Side-chain replacements in a nanobody against a DUF86 protein

A tyrosine on one of the target's helices is the landmark of this site, with nonpolar and charged side chains around it. The target is a DUF86-containing protein from a mine drainage metagenome, and the binder is a 113-residue nanobody. Every structure and binding effect described here comes from computation rather than measurement.

Target sequence: MTTESERDARRIDDMLDVLRDLREHLRIGWEAFSRDRDTQKIVAYDLMILGEAAGKLSKRTQKANPSIPWDDIVEYRNDLIHEYQRIDLEGTWDFVTQKLPALERRLRRARVAPTRPD

Starting nanobody: DVQLVESGGGLVQPGGSLRLSCAASESDLSDYVMAWYRQGPGEQRELVAVILSDGSAFYADSVKGRFTISRDNAKNMVYLLMSNLRPEDTAVYYCNRGRSSPWGQGTQVTVSS

Computed backbone of the complex, before any changes:
């Protein structure tokens, strides 16, 4: 039996895994990222997972973690990758490099003490 | 953790077709991004196709137009229909849920005359 709390925890873990993968792929720097279509497709896939996980979290878990911009994550993912082959590379780079550290910290806090929960 | 089981592989001649299946033993797949990967001899595992929870699908350039990813939520299944197969499609094929699921054993596809 899988509870809403357990499903939310798994989705947060998925988001954390995605953020780690994004950080690793962006370590190559802007110049390398902008020229490597294979890396760009992996990043696009990561953003699809991030947006799906954020959008599928229960409203209870979202409300318990109001410092995380849930709607913005879903909308920004849609804005950046609404066609897989035409990713806005500069926008993706800026969003991830500017937002990722804070988002990762906040998701880790949400994971340790979700909607208290049991 | 979810356990994913791939099936449907086999030996096929060039130009042939196969349909791969992905099933989960205990978890509902319908609300997740699902993907197929493949790993050829001596190669790294590569992303082949992605399907979102709403059914939108995306493909690697090497398979676009030849492969179709689909899902049947009533059966809790994800499929990869492979058409016009080529020897370079020879690989072990794996499905995965949201990058976080453990890799299964995969299913071997061999395209050879």
């Amino acid at each position: 039996m899988t509870t809403e709390s357990e499903r939310d925890a798994r989705r947060i873990d998925d988001m954390l895994d995605v953020l780690r993968d994004l950080r690793e792929h962006l370590r190559i720097g802007w110049e390398a990222f902008s020229r490597d279509r294979d890396t760009q497709k992996i990043v696009a896939y990561d953003l699809m997972i991030l947006g799906e996980a954020a959008g599928k979290l229960s409203k209870r878990t979202q409300k318990a973690n109001p410092s995380i911009p849930w709607d913005d994550i879903v909308e920004y993912r849609n804005d950046l990758i609404h066609e897989y082959q035409r990713i806005d590379l500069e926008g993706t780079w800026d969003f991830v490099t500017q937002k990722l550290p804070a988002l990762e910290r906040r998701l880790r806090r949400a994971r340790v003490a979700p909607t208290r929960p049991d | 953790d979810v356990q994913l089981v791939e099936s449907g592989g086999g030996l096929v001649q060039p130009g042939g077709s196969l349909r791969l299946s992905c099933a989960a033993s205990e978890s509902d797949l319908s609300d997740y991004v699902m993907a197929w990967y493949r790993q050829g001899p001596g190669e790294q595992r590569e992303l082949v196709a992605v399907i979102l929870s709403d059914g939108s699908a995306f493909y690697a350039d090497s398979v676009k137009g030849r492969f179709t990813i689909s899902r049947d939520n009533a059966k809790n299944m994800v499929y990869l229909l492979m058409s016009n197969l080529r020897p370079e499609d020879t690989a072990v094929y794996y499905c995965n849920r949201g990058r976080s699921s453990p890799w299964g054993q995969g299913t071997q596809v061999t395209v050879s005359s």

Residues are numbered sequentially along each chain, not by an antibody convention. In the starting model, binder residues Val33, Ala35, Tyr37, Leu47, Val50 and Arg99 gather around that tyrosine, the target's Tyr45. Each round makes replacements in the template, the best design so far, and is compared with it.

Round 1. With lysine in place of Leu52 and arginine in place of Ser100, the variant may well bind far less tightly than the template. Leu52, in CDR2, only grazes the target's Met48, Glu52 and Arg77, while Ser100, in CDR3, hydrogen-bonds to the target's Asp14. The variant cannot be placed reliably on the target, so the effects of the long, positive side chains cannot be separated. Neither is kept.

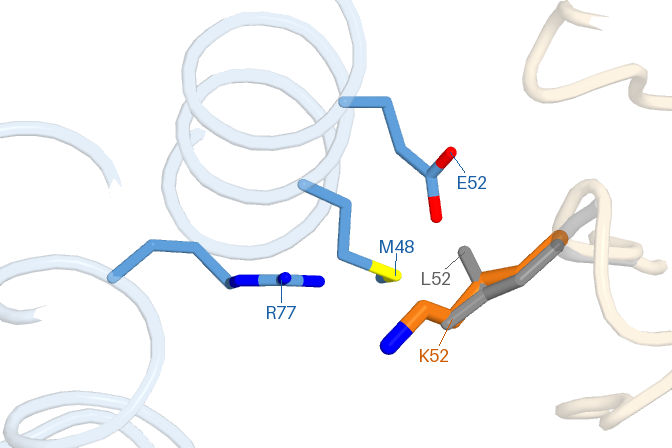
Lysine (orange) in place of Leu52 (gray), with the target's Met48, Glu52 and Arg77 in blue. The close-ups each come from a single predicted structure, whose polar contacts are dashed; a bond that most other predictions lack is treated as absent in the text.

Round 2. Introduced together, asparagine in place of Ser27 and methionine in place of Phe58 are predicted to be roughly neutral for binding. Position 27, in CDR1, makes no lasting contact with either residue. In CDR2, methionine keeps the phenylalanine's contact with the target's Tyr84 and trades Met48 for Tyr45, and binder Asp54 gains a salt bridge to the target's Arg77. A flexible nonpolar chain seems able to stand in for the ring. The template is unchanged.

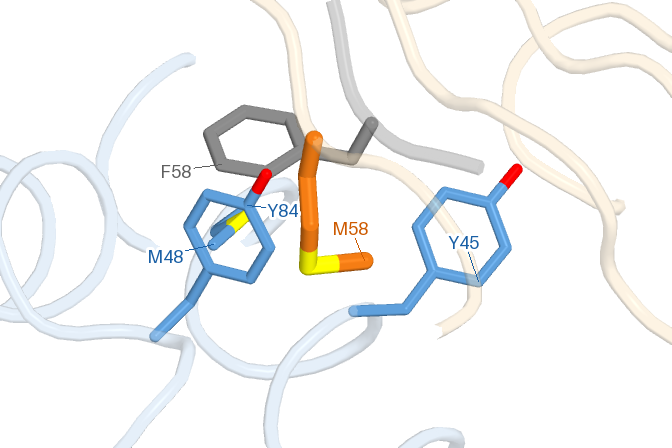
Methionine in place of Phe58, with the target's Tyr45, Met48 and Tyr84.

Round 3. Given phenylalanine in place of Tyr32, the binder is expected to bind about as before. The CDR1 tyrosine only brushes the target's Arg11 and Asp14, whereas phenylalanine rests against Arg11. Binder Tyr37 also gains a hydrogen bond to the target's Tyr45. The missing hydroxyl apparently contributed little, and the replacement is not adopted.

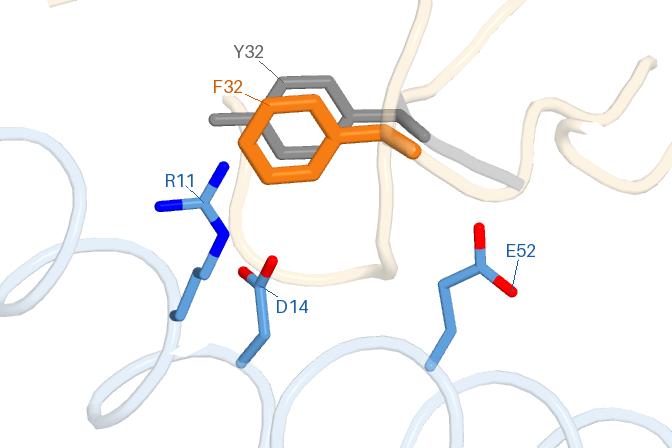
Phenylalanine in place of Tyr32, with the target's Arg11, Asp14 and Glu52.

Round 4. With asparagine in place of Gly98 and serine in place of Arg99, predicted affinity goes up. In CDR3, glycine makes only glancing contact, but asparagine hydrogen-bonds to the target's Asp14 and lies against Ile49. Serine gives up the arginine's salt bridges to the target's Asp21 and Asp46 and its contact with Ile49, while staying against Tyr45 and adding a backbone hydrogen bond to it. A closer-fitting loop may outweigh the lost charge pairs, although neither replacement is tested alone. Both enter the template.

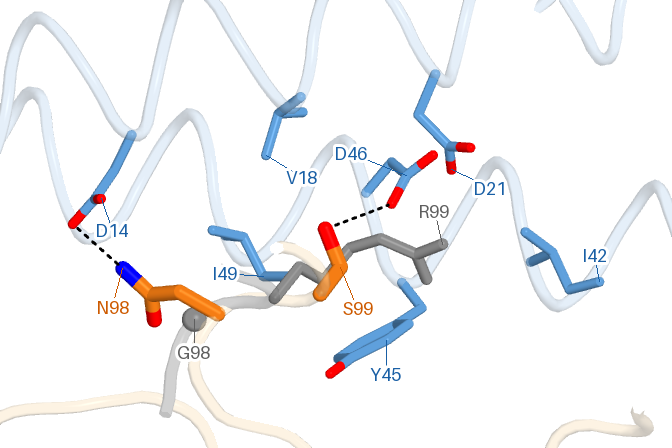
Asparagine in place of Gly98 and serine in place of Arg99, with target residues including Asp14, Asp21, Tyr45, Asp46 and Ile49.

Round 5. With alanine in place of Ser53, histidine in place of Phe58 and arginine in place of Ser99, the variant is predicted to bind far less tightly. In the template, Ser53 of CDR2 hydrogen-bonds to the target's Glu52, Phe58 covers the target's Met48, Ile81 and Tyr84, and Ser99 sits against its Tyr45. No dependable complex emerges for the variant. Removing a hydroxyl, putting a polar ring on a nonpolar patch and restoring bulk at 99 could each contribute. All are discarded.

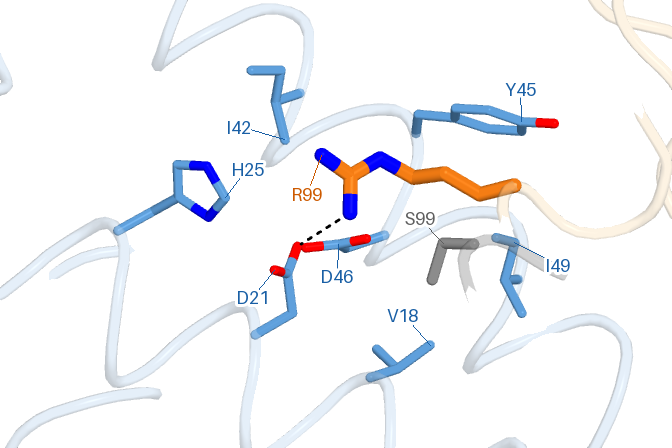
Arginine in place of Ser99, with target residues including Asp21, Tyr45, Asp46 and Ile49.

Round 6. Glutamine in place of Asp31 and leucine in place of Phe58 together make an essentially neutral change in predicted binding. In CDR1, the aspartate's salt bridges to the target's Arg11 and Lys56 give way to a hydrogen bond with Lys56. Leucine holds the target's Met48 and Tyr84 but not Ile81. Binder Leu47 also leaves the target's Ile42, and binder Ser100 leaves its Asp17. The contacts do not explain why these losses cost so little. The template stands.

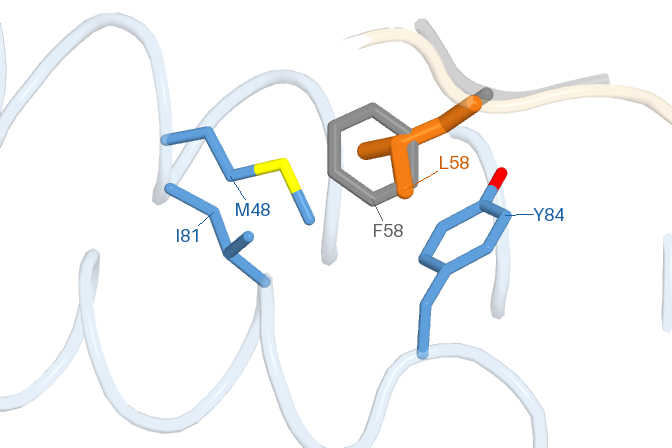
Leucine in place of Phe58, with the target's Met48, Ile81 and Tyr84.

Round 7. If given leucine in place of Asp31 and threonine in place of Leu52, the binder is expected to bind worse. Leu31 cannot form salt bridges and has only a backbone hydrogen bond to the target's Lys56. Thr52 retains the target's Ile81 but loses Met48. Binder Leu47 gains contact with the target's Lys41, and binder Asn96 a hydrogen bond to its Tyr45. These gains probably fail to offset a nonpolar group among charges and a smaller, more polar one on nonpolar surface. Neither replacement is retained.

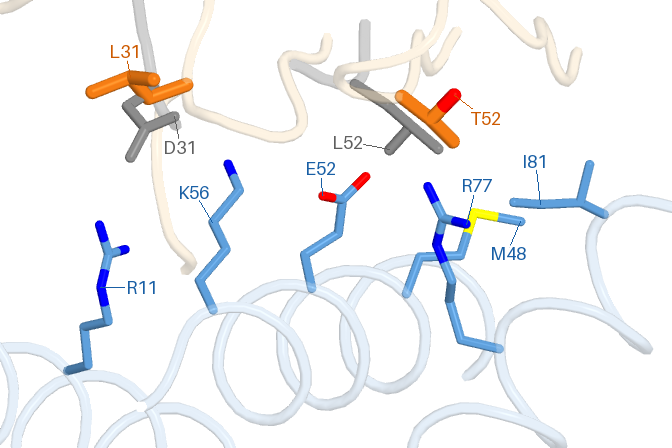
Leucine in place of Asp31 and threonine in place of Leu52, with target residues including Arg11, Met48, Lys56 and Ile81.

Round 8. With glutamate in place of Asp31, isoleucine in place of Leu52 and proline in place of Ser101, predicted affinity rises. The longer acid pairs with the target's Arg10 instead of Arg11 and Lys56. Ile52 contacts the target's Ile81 but not Met48, and position 101 in CDR3 has no stable contact before or after. The Leu47 and Asn96 contacts of round 7 reappear, binder Lys64 meets the target's Gln85, and binder Ser100 leaves its Asp17. Unlike round 7, this set keeps the charge at 31 and the nonpolar character at 52, which may account for the difference. All three are carried forward, with no way to credit any one.

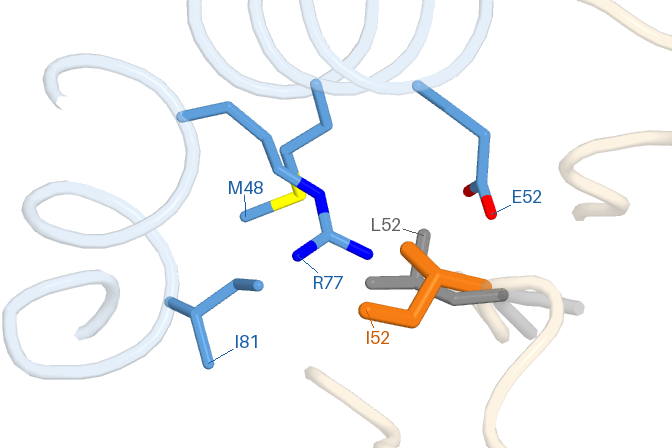
Isoleucine in place of Leu52, with the target's Met48, Glu52, Arg77 and Ile81.

Round 9. Taken alone, valine in place of Phe58 may well make the binder hold the target far more tightly. Valine touches the same target residues as the ring: Met48, Ile81 and Tyr84. Binder Tyr59 gains a backbone hydrogen bond to the target's Gln85 as binder Lys64 loses a hydrogen bond to it, and binder Glu31 adds a salt bridge to the target's Arg11. Since the longer methionine and leucine gave no gain in earlier combinations, a short, branched side chain may let this strand settle closer. Val58 joins the template.

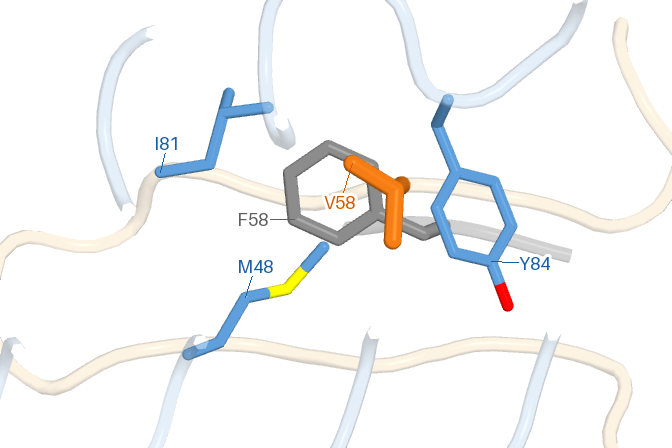
Valine in place of Phe58, with the target's Met48, Ile81 and Tyr84.

Round 10. Introduced together, isoleucine in place of Tyr59 and phenylalanine in place of Asn96 are a large predicted setback. Position 59, in CDR2, keeps its backbone bond to the target's Gln85. In CDR3, phenylalanine loses the asparagine's hydrogen bond to the target's Tyr45 and scarcely reaches that ring. Binder Tyr37, Leu47 and Lys64 also lose packing contacts, although binder Ser53 and Asn98 gain backbone hydrogen bonds. Disruption around the tyrosine points to position 96, without isolating it. Both replacements are dropped.

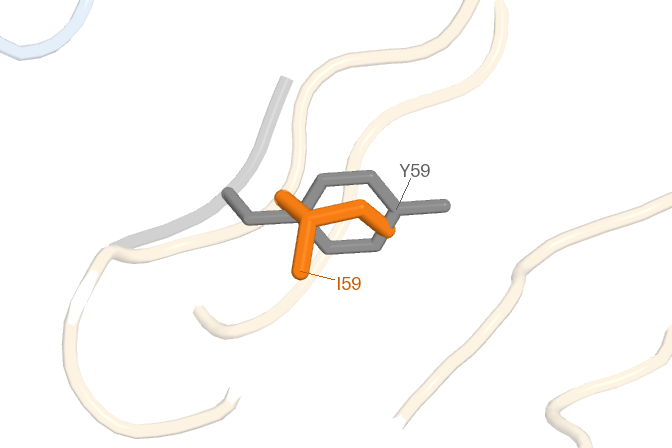
Isoleucine in place of Tyr59, with no target residue near enough to be drawn.

Round 11. Given phenylalanine in place of Val33, the binder is predicted to bind far worse. This CDR1 valine fits against the target's Tyr45, Ile49 and Glu52, and with phenylalanine the model finds no convincing arrangement. The space is probably too small for a ring. Val33 stays.

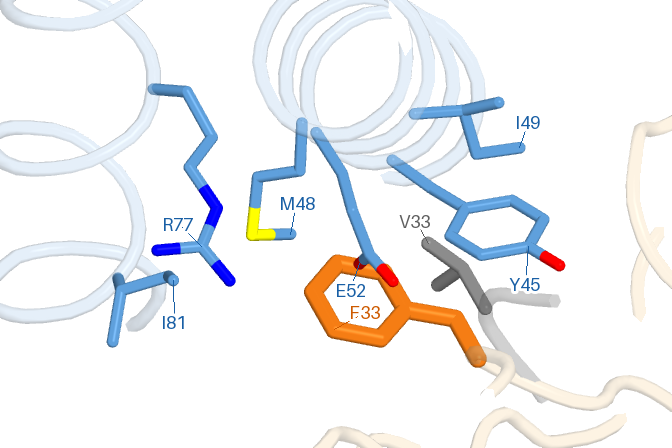
Phenylalanine in place of Val33, with target residues including Tyr45, Met48, Ile49 and Glu52.

Round 12. With leucine in place of Val33, predicted affinity falls sharply. Leucine keeps the valine's partners and also reaches the target's Met48. However, binder Leu47, Lys64 and Asn96 lose their contacts with the target's Lys41, Gln85 and Tyr45, respectively. Even one extra carbon may wedge the surfaces apart, and the template keeps valine.

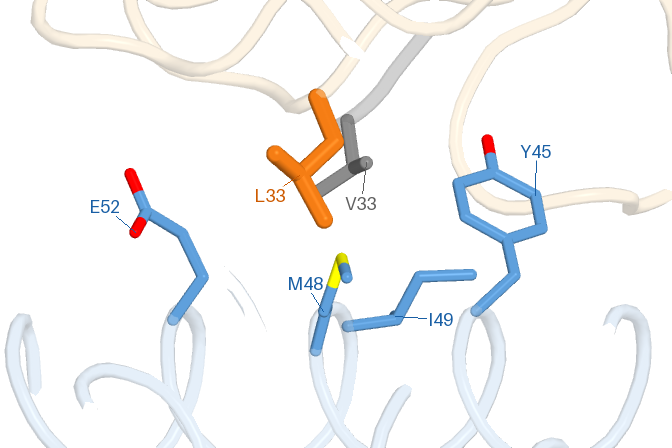
Leucine in place of Val33, with the target's Tyr45, Met48, Ile49 and Glu52.

Round 13. With aspartate in place of Glu31, lysine in place of Ser53 and histidine in place of Ser99, the variant is expected to bind much less tightly. The shorter acid loses the salt bridges to the target's Arg10 and Arg11. Lysine exchanges the hydrogen bond to the target's Glu52 for contact with Lys56, a like charge. Histidine preserves the serine's interactions with the target's Tyr45 and Asp46. The binder shifts, parting its Val58 from the target's Ile81 and its Tyr59 from Gln85. The direct losses are at 31 and 53, but bulk at 99 may also contribute. None is kept.

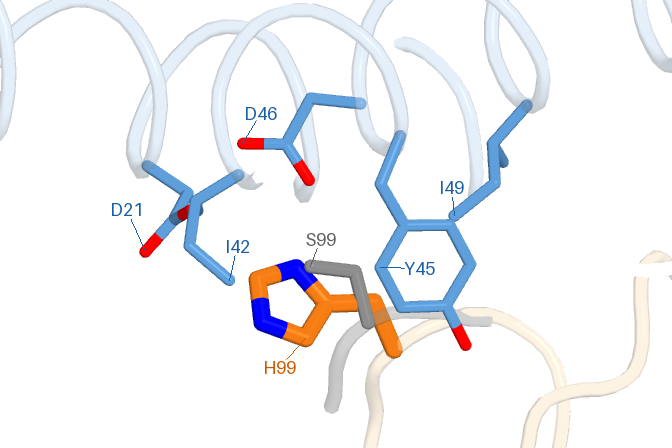
Histidine in place of Ser99, with target residues including Tyr45, Asp46 and Ile49.

Round 14. Introduced into this binder, isoleucine in place of Ser99 is a major setback for predicted binding. It spreads across the target's Asp17, Val18, Asp21, Tyr45 and Ile49 but lacks the serine's hydrogen bonds to Tyr45 and Asp46. Binder Ser53 and Asn98 gain backbone bonds, while binder Leu47 leaves the target's Lys41 and binder Asn96 loses its bond to Tyr45. Broader packing seems a poor exchange for a small hydrogen-bonding group beside acidic residues. Ser99 remains.

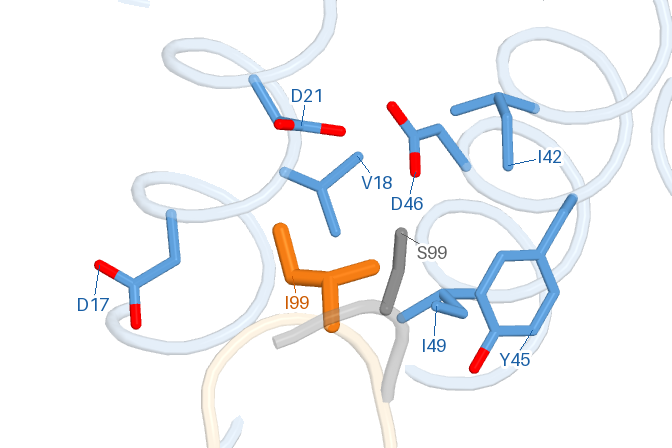
Isoleucine in place of Ser99, with target residues including Asp17, Asp21, Tyr45 and Asp46.

Round 15. If given tyrosine in place of Val50, the binder is expected to bind much worse. The CDR2 valine rests on the target's Tyr45, and the larger ring also reaches Met48. Binder Tyr37, Leu47 and Val58 lose contact with the target's Tyr45, Lys41 and Ile81, respectively, and binder Arg97 comes near the like-charged target Arg10. The ring appears to displace its neighbors and is not adopted.

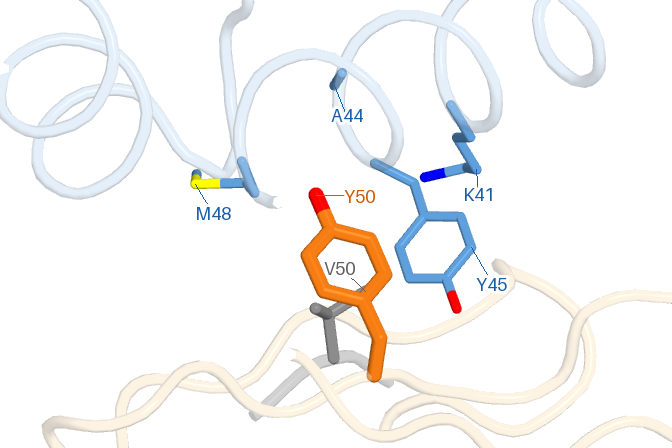
Tyrosine in place of Val50, with the target's Lys41, Ala44, Tyr45 and Met48.

Round 16. With histidine in place of Tyr59, predicted affinity stays about the same. Both residues hydrogen-bond to the target's Gln85 through the backbone, which probably explains why the exchange of rings matters little. The template keeps tyrosine.

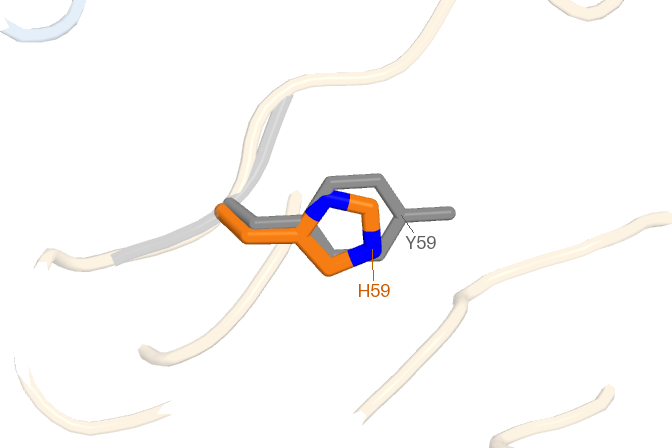
Histidine in place of Tyr59, with no target residue within drawing range.

Round 17. Taken alone, threonine in place of Val33 may well weaken binding relative to the template. Threonine has nearly the shape of valine, stays against the target's Tyr45 and Ile49, and hydrogen-bonds to its Glu52. The new bond may not repay the cost of burying a hydroxyl. The predicted loss is milder than with the larger residues, but valine is retained.

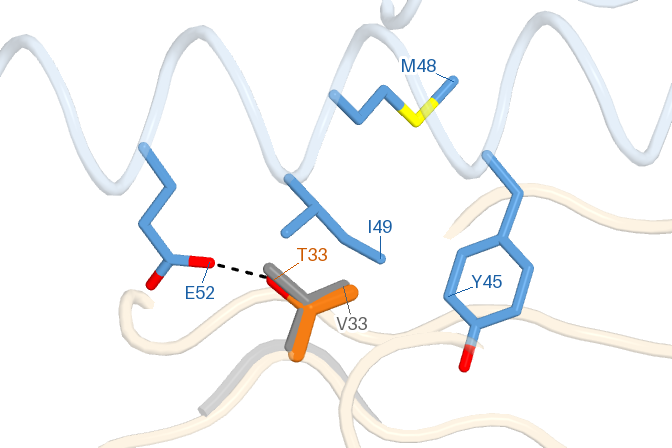
Threonine in place of Val33, with the target's Tyr45, Met48, Ile49 and Glu52.

Round 18. Together, lysine in place of Ser53 and tyrosine in place of Asn96 are a severe setback for predicted binding. The original side chains hydrogen-bond to the target's Glu52 and Tyr45, respectively, and the variant yields no trustworthy complex. Either larger residue could crowd the interface, so neither can be singled out. The template is unchanged.

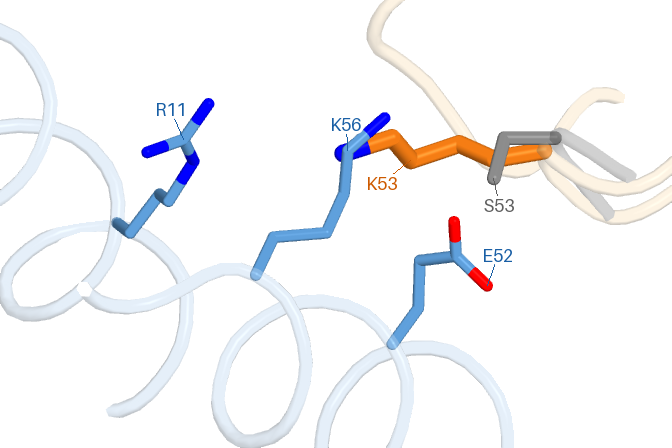
Lysine in place of Ser53, with the variant laid onto the template's pose beside the target's Arg11, Glu52 and Lys56.

The best design is the template from round 9, which carries Glu31, Ile52, Val58, Asn98, Ser99 and Pro101. Its interface is modeled with confidence, and it is predicted to bind far better than the starting nanobody.

Final nanobody: DVQLVESGGGLVQPGGSLRLSCAASESDLSEYVMAWYRQGPGEQRELVAVIISDGSAVYADSVKGRFTISRDNAKNMVYLLMSNLRPEDTAVYYCNRNSSPPWGQGTQVTVSS

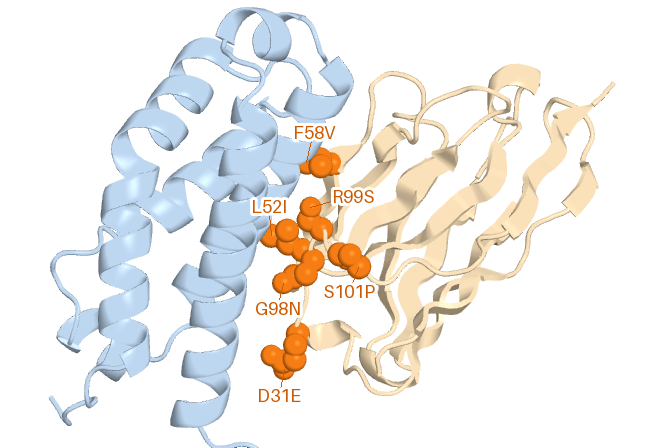
The whole final complex, with the target in pale blue, the binder in pale orange and the side chains that differ from the start as orange spheres.

The predictions favor a close fit around the target's Tyr45, formed by binder Val33, Ala35, Tyr37, Leu47 and Val50. Position 33 does best when small, branched and nonpolar, and valine also suits position 50. Serine is preferred at 99, where it hydrogen-bonds to the target's Tyr45 and Asp46. The target's Met48, Ile81 and Tyr84 favor a compact valine at binder position 58, the clearest single gain, with the binder's Ile52 also against Ile81.

With less certainty, because they were changed only in combination, the predictions favor glutamate at binder position 31 facing the target's Arg10 and Arg11, serine at 53 for its Glu52, and asparagines at 96 and 98 for its Tyr45 and Ile49. Binder positions 32 and 59 tolerate a similar ring. The predictions mainly argue against added bulk at 33, 50 and 99, and probably at 53 and 96: a larger side chain can touch more of this target while costing contacts elsewhere in the interface.